Reading Mutations in a Nanobody Interface

The target is a bacterial DUF5615 domain-containing protein: MKLLFDENLSPKLVAALADVFPDSAHVDRAGLGSANDGTVWEYAREHGFTLVSKDSDFHEKSFLHGYPPKVIWIKRGNCTNKQIEMILRNKAEHIQAMINDPDAAFLILL

The starting binder is a nanobody, numbered sequentially along its chain: QVQLVESGGGSVQAGGSLRLSCAASGRTFDIHFTAWFRQAPGKERENVAVIAMLGGFTYYAESVKGRFTISRDNAKNTVYLQMNSLKPEDTAVYYCAASNSLTFKLKSTDQYDYWGQGTQVTVSS

A model of the two together, with the target as the first chain:
Amino acid sequence: MKLLFDENLSPKLVAALADVFPDSAHVDRAGLGSANDGTVWEYAREHGFTLVSKDSDFHEKSFLHGYPPKVIWIKRGNCTNKQIEMILRNKAEHIQAMINDPDAAFLILL
Amino acid sequence: QVQLVESGGGSVQAGGSLRLSCAASGRTFDIHFTAWFRQAPGKERENVAVIAMLGGFTYYAESVKGRFTISRDNAKNTVYLQMNSLKPEDTAVYYCAASNSLTFKLKSTDQYDYWGQGTQVTVSS
């Protein structure tokens, strides 16, 4: 499973989580740093990414267009980059289960 | 553990409005999604609207977009469905449903662990 981290998350997460989420990317390094949410969403769909975002903007696209891509929505307030890394690492099996569930659209991480 | 009680149903002329309420009691702090479903006679139960209890997310079925509004008052553990511009095809039993899951499954009744008993909405021409 590979993750696409949106602009509100640190690009350092790609390397920090490469042992669990290989082939992950950040929108800045994928050439999408200025792209609108619709473009990011379509890129994730076309390239088989799971989107990771702190932003609620992707919820409308999930309902209008369905899945894929699936979305990980981080709603934990005031998180350090290390705390976000640890949440994603600790939930890796839960994330994989959500990705494999054909009915699941998104997962909230608190 | 969680009990849901709907109110606000009744009869109304086409073009009218109703507001449904879903009052939750019990261990409500674990509820992450609340939804309205409806079931007309001889039809399958269908999702009408969903709200995330932590905020930042709502969903509406295409048939009700622009006419229905879901909202929440977390202090009262209550979710509302404001139904405007009602049509005869909105006639159904309306159910409140709640989920303690952090994984959201689109339109699935299996998503929801708790269900109210339903309230009748009748829209006459």

Every structure and outcome here comes from computation, and none has been confirmed by experiment.

Q: In the binder's CDR2, L54 rests against target L110, G56 grazes target S56, H59 and W73, and T58 has no lasting contact. By your best estimate, does L54E/G56R/T58I strengthen, weaken or preserve binding?

A: It weakens binding greatly, by this estimate. The mutant cannot be placed reliably on the target, so no contacts explain the loss. The starting design remains the parent sequence.

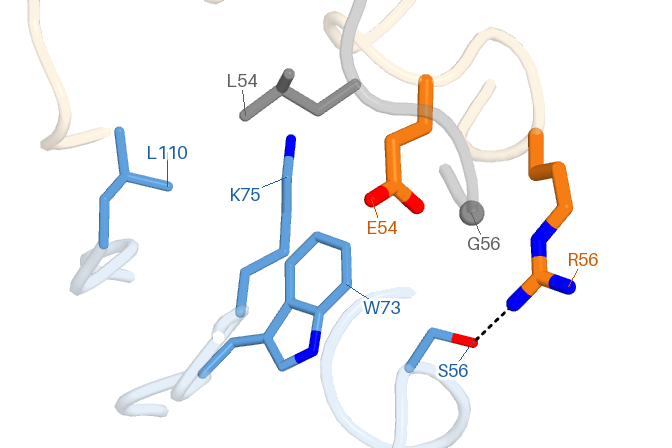
G56R and L54E near target S56, W73, K75 and L110, with old side chains gray, new ones orange and target residues blue. The close-ups each come from a single predicted structure, whose polar contacts are dashed; the text counts only contacts that most of the models share.

Q: Binder F57 lies against target H59, F63, W73 and F106, while K105 in CDR3 forms a salt bridge with target D101. Does F57H/K105R loosen or tighten the predicted grip?

A: It loosens it. H57 touches target H59, E60 and F63 but leaves W73 and F106, and R105 lacks the salt bridge. Either loss could matter, and the parent sequence stays.

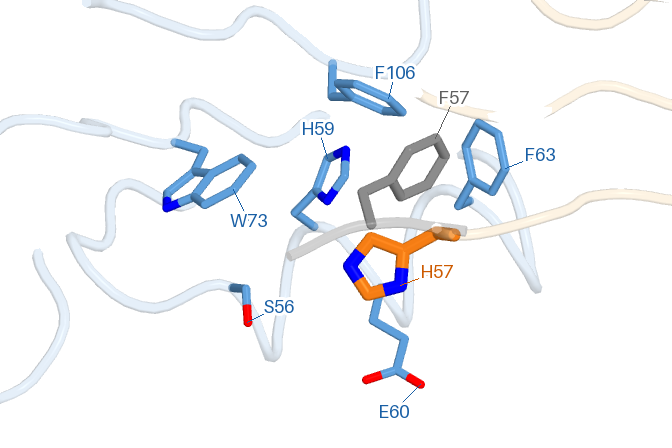
F57H with target H59, E60, F63, W73 and F106.

Q: Binder G56 only brushes the target, and Y59 leans on target F63. Does G56R/Y59R reduce predicted affinity?

A: Yes, it reduces it. R56 finds no steady partner, and although R59 still meets target F63, binder F57 loses target W73 and F106. The new charges may disturb the loop's aromatic contacts, and neither is kept.

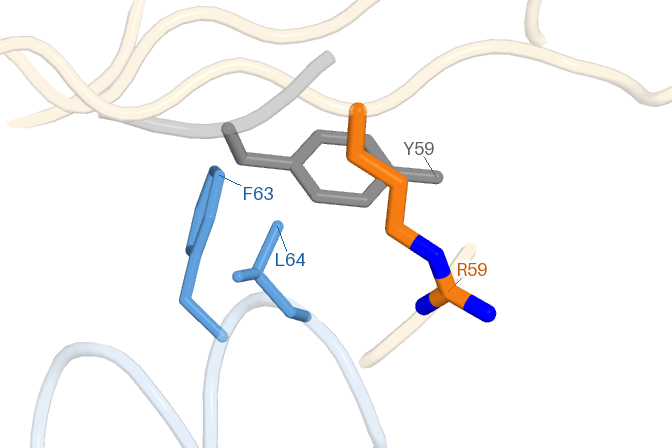
Y59R beside target F63 and L64.

Q: Binder T58 has no regular partner. In CDR3, L102 touches target I108 and L110 and bonds backbone to backbone with I108, while L106 meets target F63 and Y67. Is the interaction likely to be reinforced by T58H/L102I/L106T?

A: No, it is predicted to be badly undermined, with no dependable binding arrangement. Isoleucine and threonine branch closer to the backbone than leucine and may fit poorly, though no single mutation can be blamed.

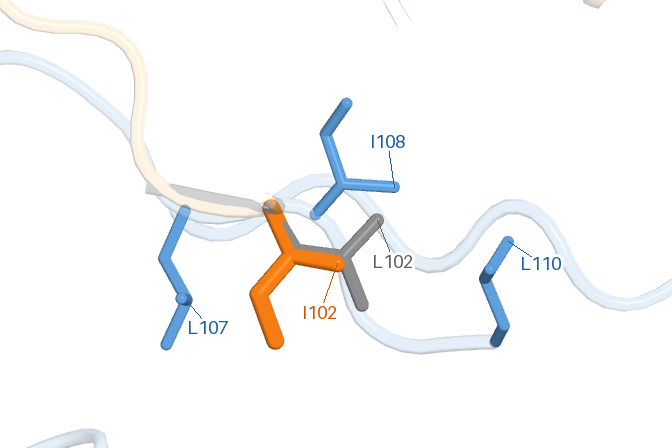
L102I with target L107, I108 and L110.

Q: Binder H32 in CDR1 skims target L110, and T103 skims target M98, A104, F106 and L107. Binder F104 contacts target F63 and F106 and shares backbone hydrogen bonds with A105 and F106. What is the computed binding outcome of H32N/T103I/F104L?

A: A large improvement, and this mutant becomes the parent sequence. The binder shifts position: N32 reaches target I108, I103 settles against M98, A104 and L107, and L104 keeps the backbone bonds while leaving F63. Isoleucine plausibly suits that greasy patch better than polar threonine, but the three mutations share the credit.

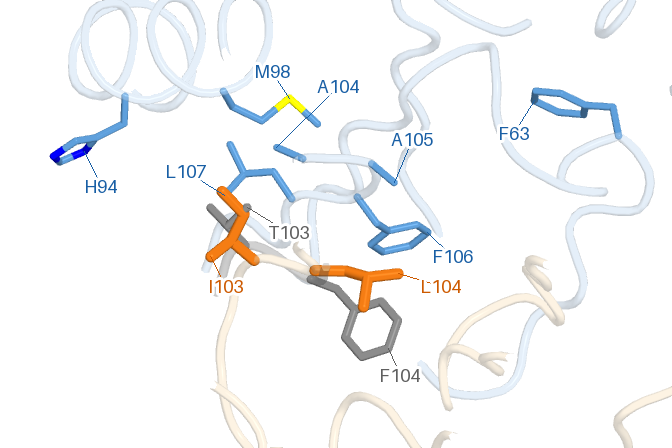
F104L and T103I among target F63, M98, A104, A105, F106 and L107.

Q: Binder F57 now touches target G66, Y67 and F106, while Y112 in CDR3 has no persistent contact. Would you expect F57W/Y112W to bind better or worse than the parent sequence?

A: Better, in the prediction, and both mutations carry forward. W57 covers target G66, A105 and F106, while W112 still has no steady partner. The broader ring at 57 is the likelier cause, although it is not tested alone.

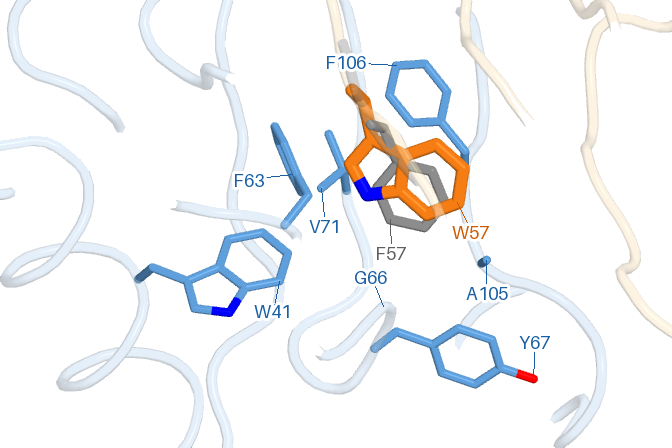
F57W amid target W41, G66, Y67, A105 and F106.

Q: Binder L54 now sits against target W73, K75 and I108, and L102 against target I108 and L110. Would you estimate that L54E/L102I strengthens, weakens or preserves binding?

A: It weakens binding, by this estimate. E54 gains a salt bridge to target K75 but loses I108, and I102 keeps its backbone bond while trading target L110 for L107. The new charge pair apparently cannot offset the altered hydrophobic fit, so the parent sequence stands.

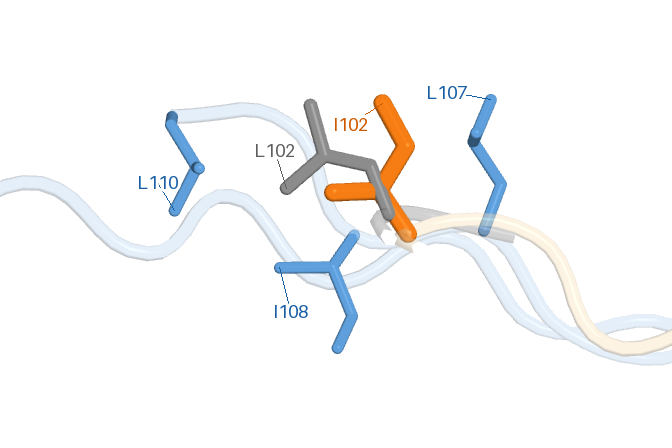
L102I alongside target L107, I108 and L110.

Q: Binder G56 brushes target F58, H59 and E60, and I103 contacts target M98, A104 and L107. Binder L106 touches target Y67 and A105, with a backbone bond to D103. Does G56E/I103L/L106R weaken or strengthen the modelled grip?

A: It weakens it sharply, even though R106 adds a salt bridge to target D103. L103 loses target A104, and E56 makes only glancing contact. An acid near the target's acidic D55 and E60 may be unwelcome, but the contacts hardly explain so large a drop.

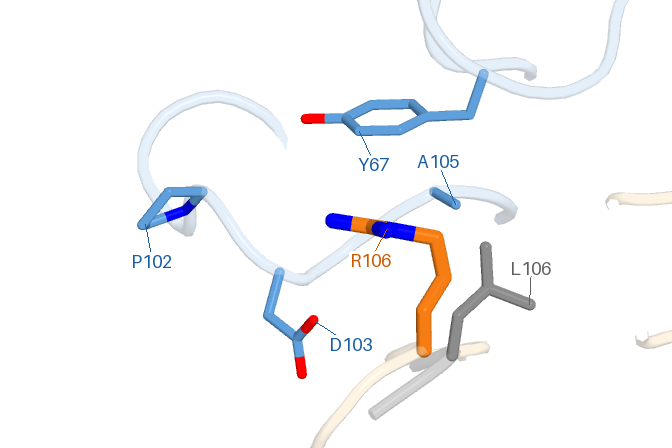
L106R with target Y67, D103 and A105.

Q: Binder F33 in CDR1 presses against target F106 and I108, and L102 also touches that I108. Does F33L/L102I lower the predicted affinity?

A: Yes, by a lot, and no trustworthy complex emerges. Reshaping both side chains may spoil their shared hydrophobic patch. L102I has now appeared in three losing mutants, though never alone.

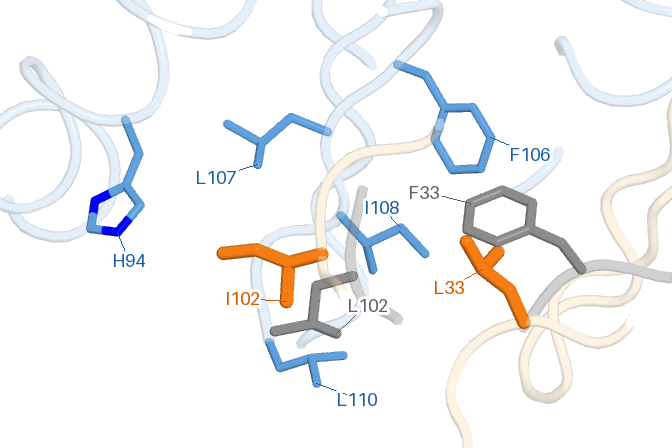
L102I and F33L near target F106, L107, I108 and L110.

Q: Binder L54 contacts target W73, K75 and I108, Y59 lies over target G66, and L104 bonds to the backbone of target A105 and F106. Is L54N/Y59K/L104I likely to reinforce the interaction?

A: No, it is likely to undermine it severely. The computation finds no convincing placement, which leaves the cause open. The mutant both makes CDR2 more polar and reshapes a residue that pairs with the target's strand.

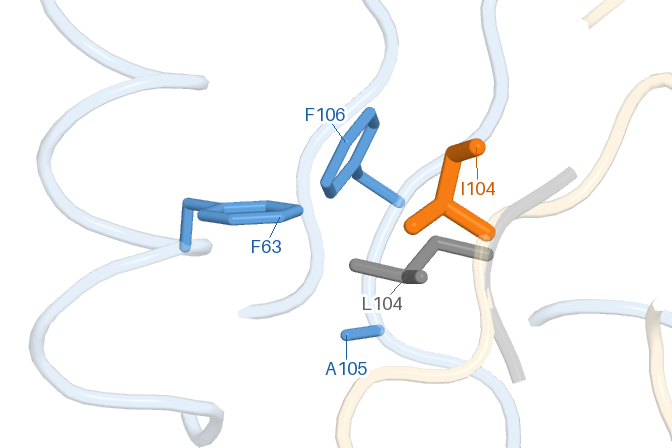
L104I beside target F63, A105 and F106.

Q: Binder G56 is only lightly engaged, W57 covers target G66, A105 and F106, and Y59 also meets that G66. What does G56L/W57F/Y59E do to predicted binding?

A: It brings a large reduction. L56 reaches target W73 and E59 retains G66, while F57 keeps F106 but exchanges G66 and A105 for F63. The smaller ring may contribute, as may the new acid, and the parent sequence is unchanged.

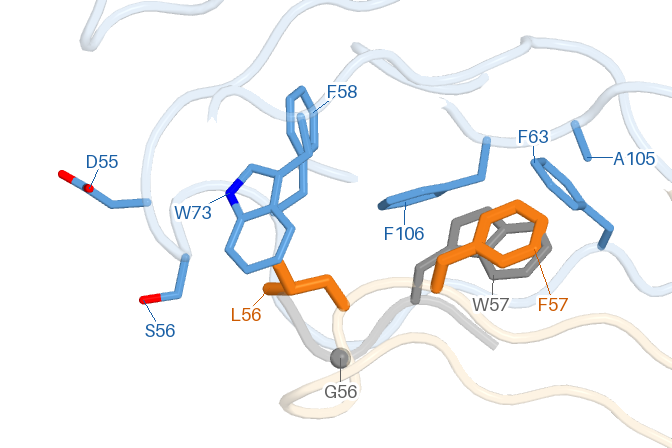
W57F and G56L with target F58, F63, W73, A105 and F106.

Q: Binder F33 and W57 both touch target F106, and L102 holds target I108 and L110. Should F33V/W57Y/L102W bind better or worse than the parent sequence?

A: Far worse, according to the prediction, with no reliable docked structure. Shrinking two aromatic side chains while enlarging a leucine could leave both gaps and crowding, but that is only an inference.

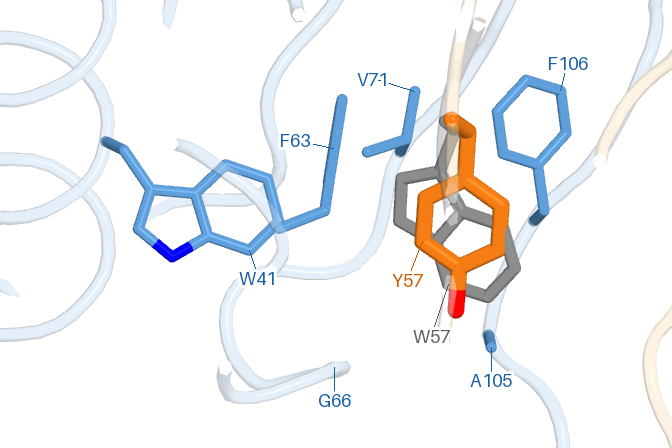
W57Y, overlaid on the parent sequence's pose, with target W41, G66, V71, A105 and F106.

Q: Binder F33 and L102 meet at target I108, while L106 rests on target Y67 and A105. What is your estimate for F33Y/L102S/L106W: stronger, weaker or preserved binding?

A: Much weaker, by this estimate, and the binder's position is left uncertain. Both tyrosine and serine bring a hydroxyl to a hydrophobic patch, which may be costly, and tryptophan's bulk at 106 is another suspect.

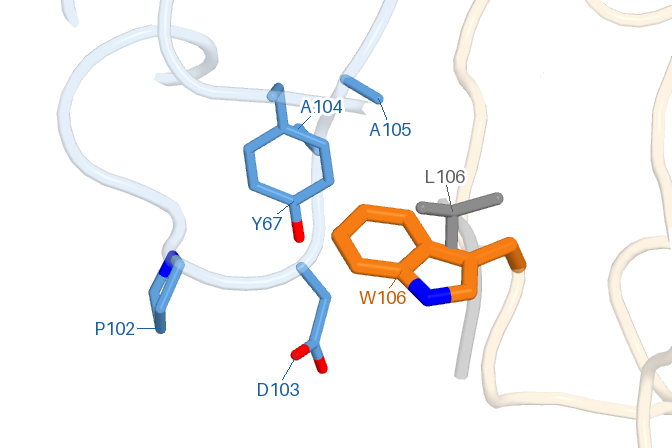
L106W, overlaid on the parent sequence's pose, with target Y67, D103, A104 and A105.

Q: In the current parent sequence, L54 touches target W73, K75 and I108, G56 grazes target F58, H59 and E60, and T58 grazes target F63. Does L54E/G56R/T58I weaken or strengthen the predicted grip here?

A: It strengthens it, giving a new parent sequence. R56 forms salt bridges with target D55 and E60 and hydrogen bonds with the backbone of K61 and F63. I58 touches target L64 and bonds to the backbone of F63 and G66. E54 has no steady contact, while binder M53 gains target F63, W73 and F106.

These same mutations fared very badly in the starting design. The intervening shift in position probably lets CDR2 engage this target loop, so a mutation's worth depends on its background.

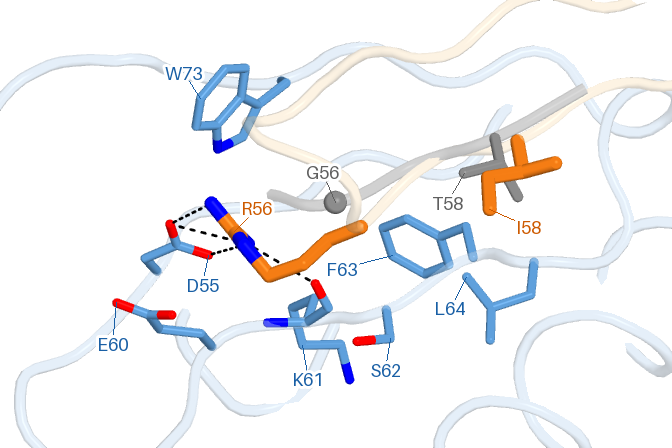
G56R and T58I along target D55, E60, K61, S62, F63 and L64.

Q: Binder M53 contacts target F63, W73 and F106, R56 pairs with target D55 and E60, and W57 now spans target W41, F63, G66, A105 and F106. Does M53I/R56S/W57Y reduce the computed affinity?

A: Yes, it reduces it. I53 and S56 touch only target W73, Y57 meets V71, A105 and F106, and binder I58 loses target L64 and G66. Serine cannot replace arginine's charge or reach, which probably helps loosen CDR2. None of these mutations is kept.

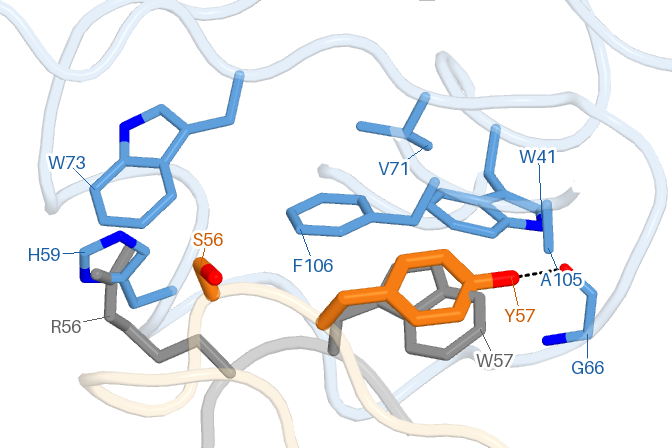
W57Y and R56S with target W41, G66, V71, W73, A105 and F106.

Q: Binder F33 lies on target F106 and I108, G55 brushes target L64, and I103 touches target M98 and L107. Would F33L/G55L/I103M be expected to reinforce the interaction?

A: No, it is expected to undermine it heavily. L55 gains target W73 and F106 just as binder M53 loses them, suggesting displacement. M103 adds target A104, but binder L33 and N32 both lose target I108, which may be costly.

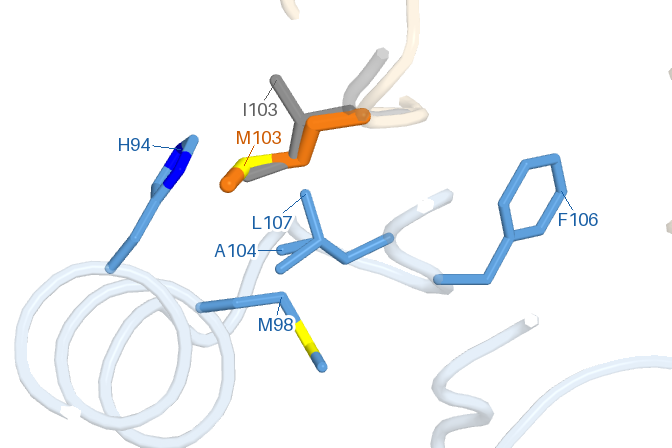
I103M among target M98, A104, F106 and L107.

Q: In CDR3, L104 rests on target F106, L106 on target Y67 and A105, and K107 on target D103. What is the predicted binding outcome of L104W/L106V/K107R?

A: A reduction. The backbone bonds survive and R107 gains a salt bridge to target D103, but W104 moves its side-chain contact from target F106 to A105, and V106 leaves A105. Binder R56 also loses its salt bridges, so the cost may arise partly over in CDR2.

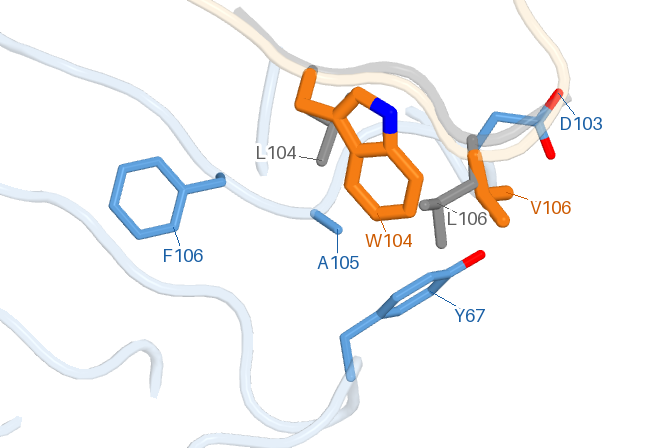
L104W and L106V with target Y67, D103, A105 and F106.

Q: Binder F33 and L102 share target I108, and R56 grips the target loop around E60. Would you expect F33Y/R56P/L102E to bind better or worse than the parent sequence?

A: Far worse, in a prediction that settles on no credible complex. Proline has neither arginine's charge nor a backbone NH to donate, and glutamate puts a charge at a hydrophobic contact. Either could account for the loss.

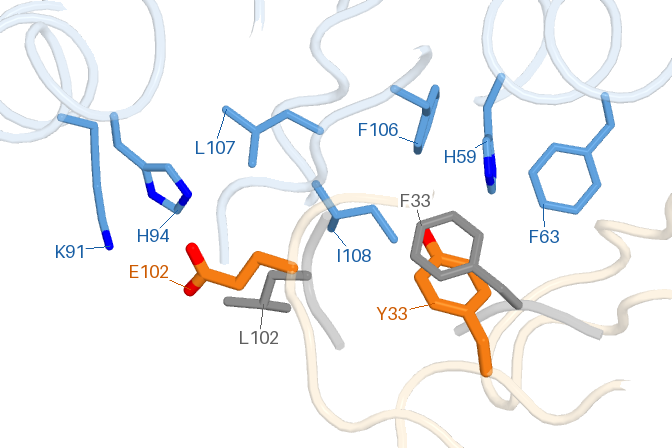
L102E and F33Y near target F63, F106, L107 and I108.

Q: Binder F33 contacts target F106 and I108, while R56 makes salt bridges with target D55 and E60. By your estimate, does F33W/R56K strengthen, weaken or preserve binding?

A: It weakens binding, by this estimate. W33 retains both partners, but K56 only skims the target loop, and binder M53 loses its aromatic contacts. Lysine keeps the charge yet lacks arginine's broad hydrogen-bonding group, which may be what counts, though W33 could also contribute.

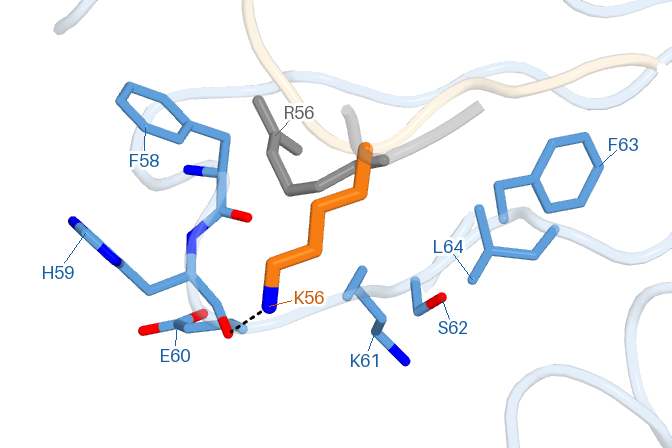
R56K beside target H59, E60, K61, S62 and F63.

The best design overall is H32N/L54E/G56R/F57W/T58I/T103I/F104L/Y112W, predicted to bind far better than the start and through a confidently modelled interface: QVQLVESGGGSVQAGGSLRLSCAASGRTFDINFTAWFRQAPGKERENVAVIAMEGRWIYYAESVKGRFTISRDNAKNTVYLQMNSLKPEDTAVYYCAASNSLILKLKSTDQWDYWGQGTQVTVSS

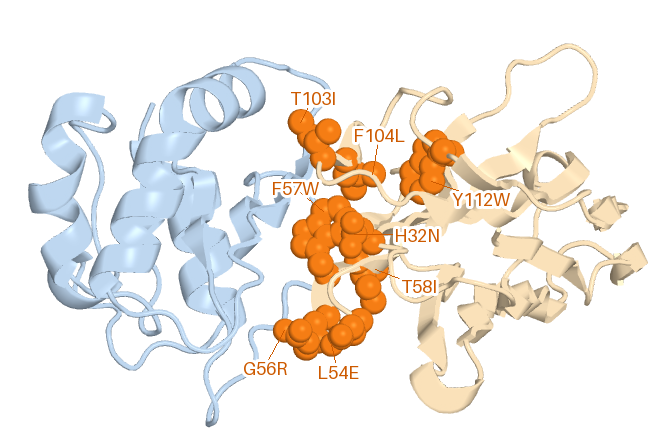
The final complex, with the target pale blue, the binder pale orange and side chains that differ from the start as orange spheres.

The predictions favor a binder whose CDR3 pairs backbone to backbone with target D103, A105, F106 and I108. They favor leucines at binder 102, 104 and 106, isoleucine at 103 against target M98 and L107, and lysine at 105 facing target D101. Phenylalanine at binder 33, methionine at 53 and tryptophan at 57 complete the hydrophobic cover around target F106. With that arrangement in place, arginine at binder 56 suits target D55 and E60, and isoleucine at 58 lies along the target loop from F63 to G66.

The predictions disfavor polar side chains against target I108, a smaller ring at binder 57, and serine, proline or even lysine in place of binder R56. Every mutant replacing binder F33 or L102 fares worse, and a new salt bridge does not by itself ensure a gain. Because the mutations always come in groups, these preferences are inferences about individual positions, and each holds only in the background where it appears.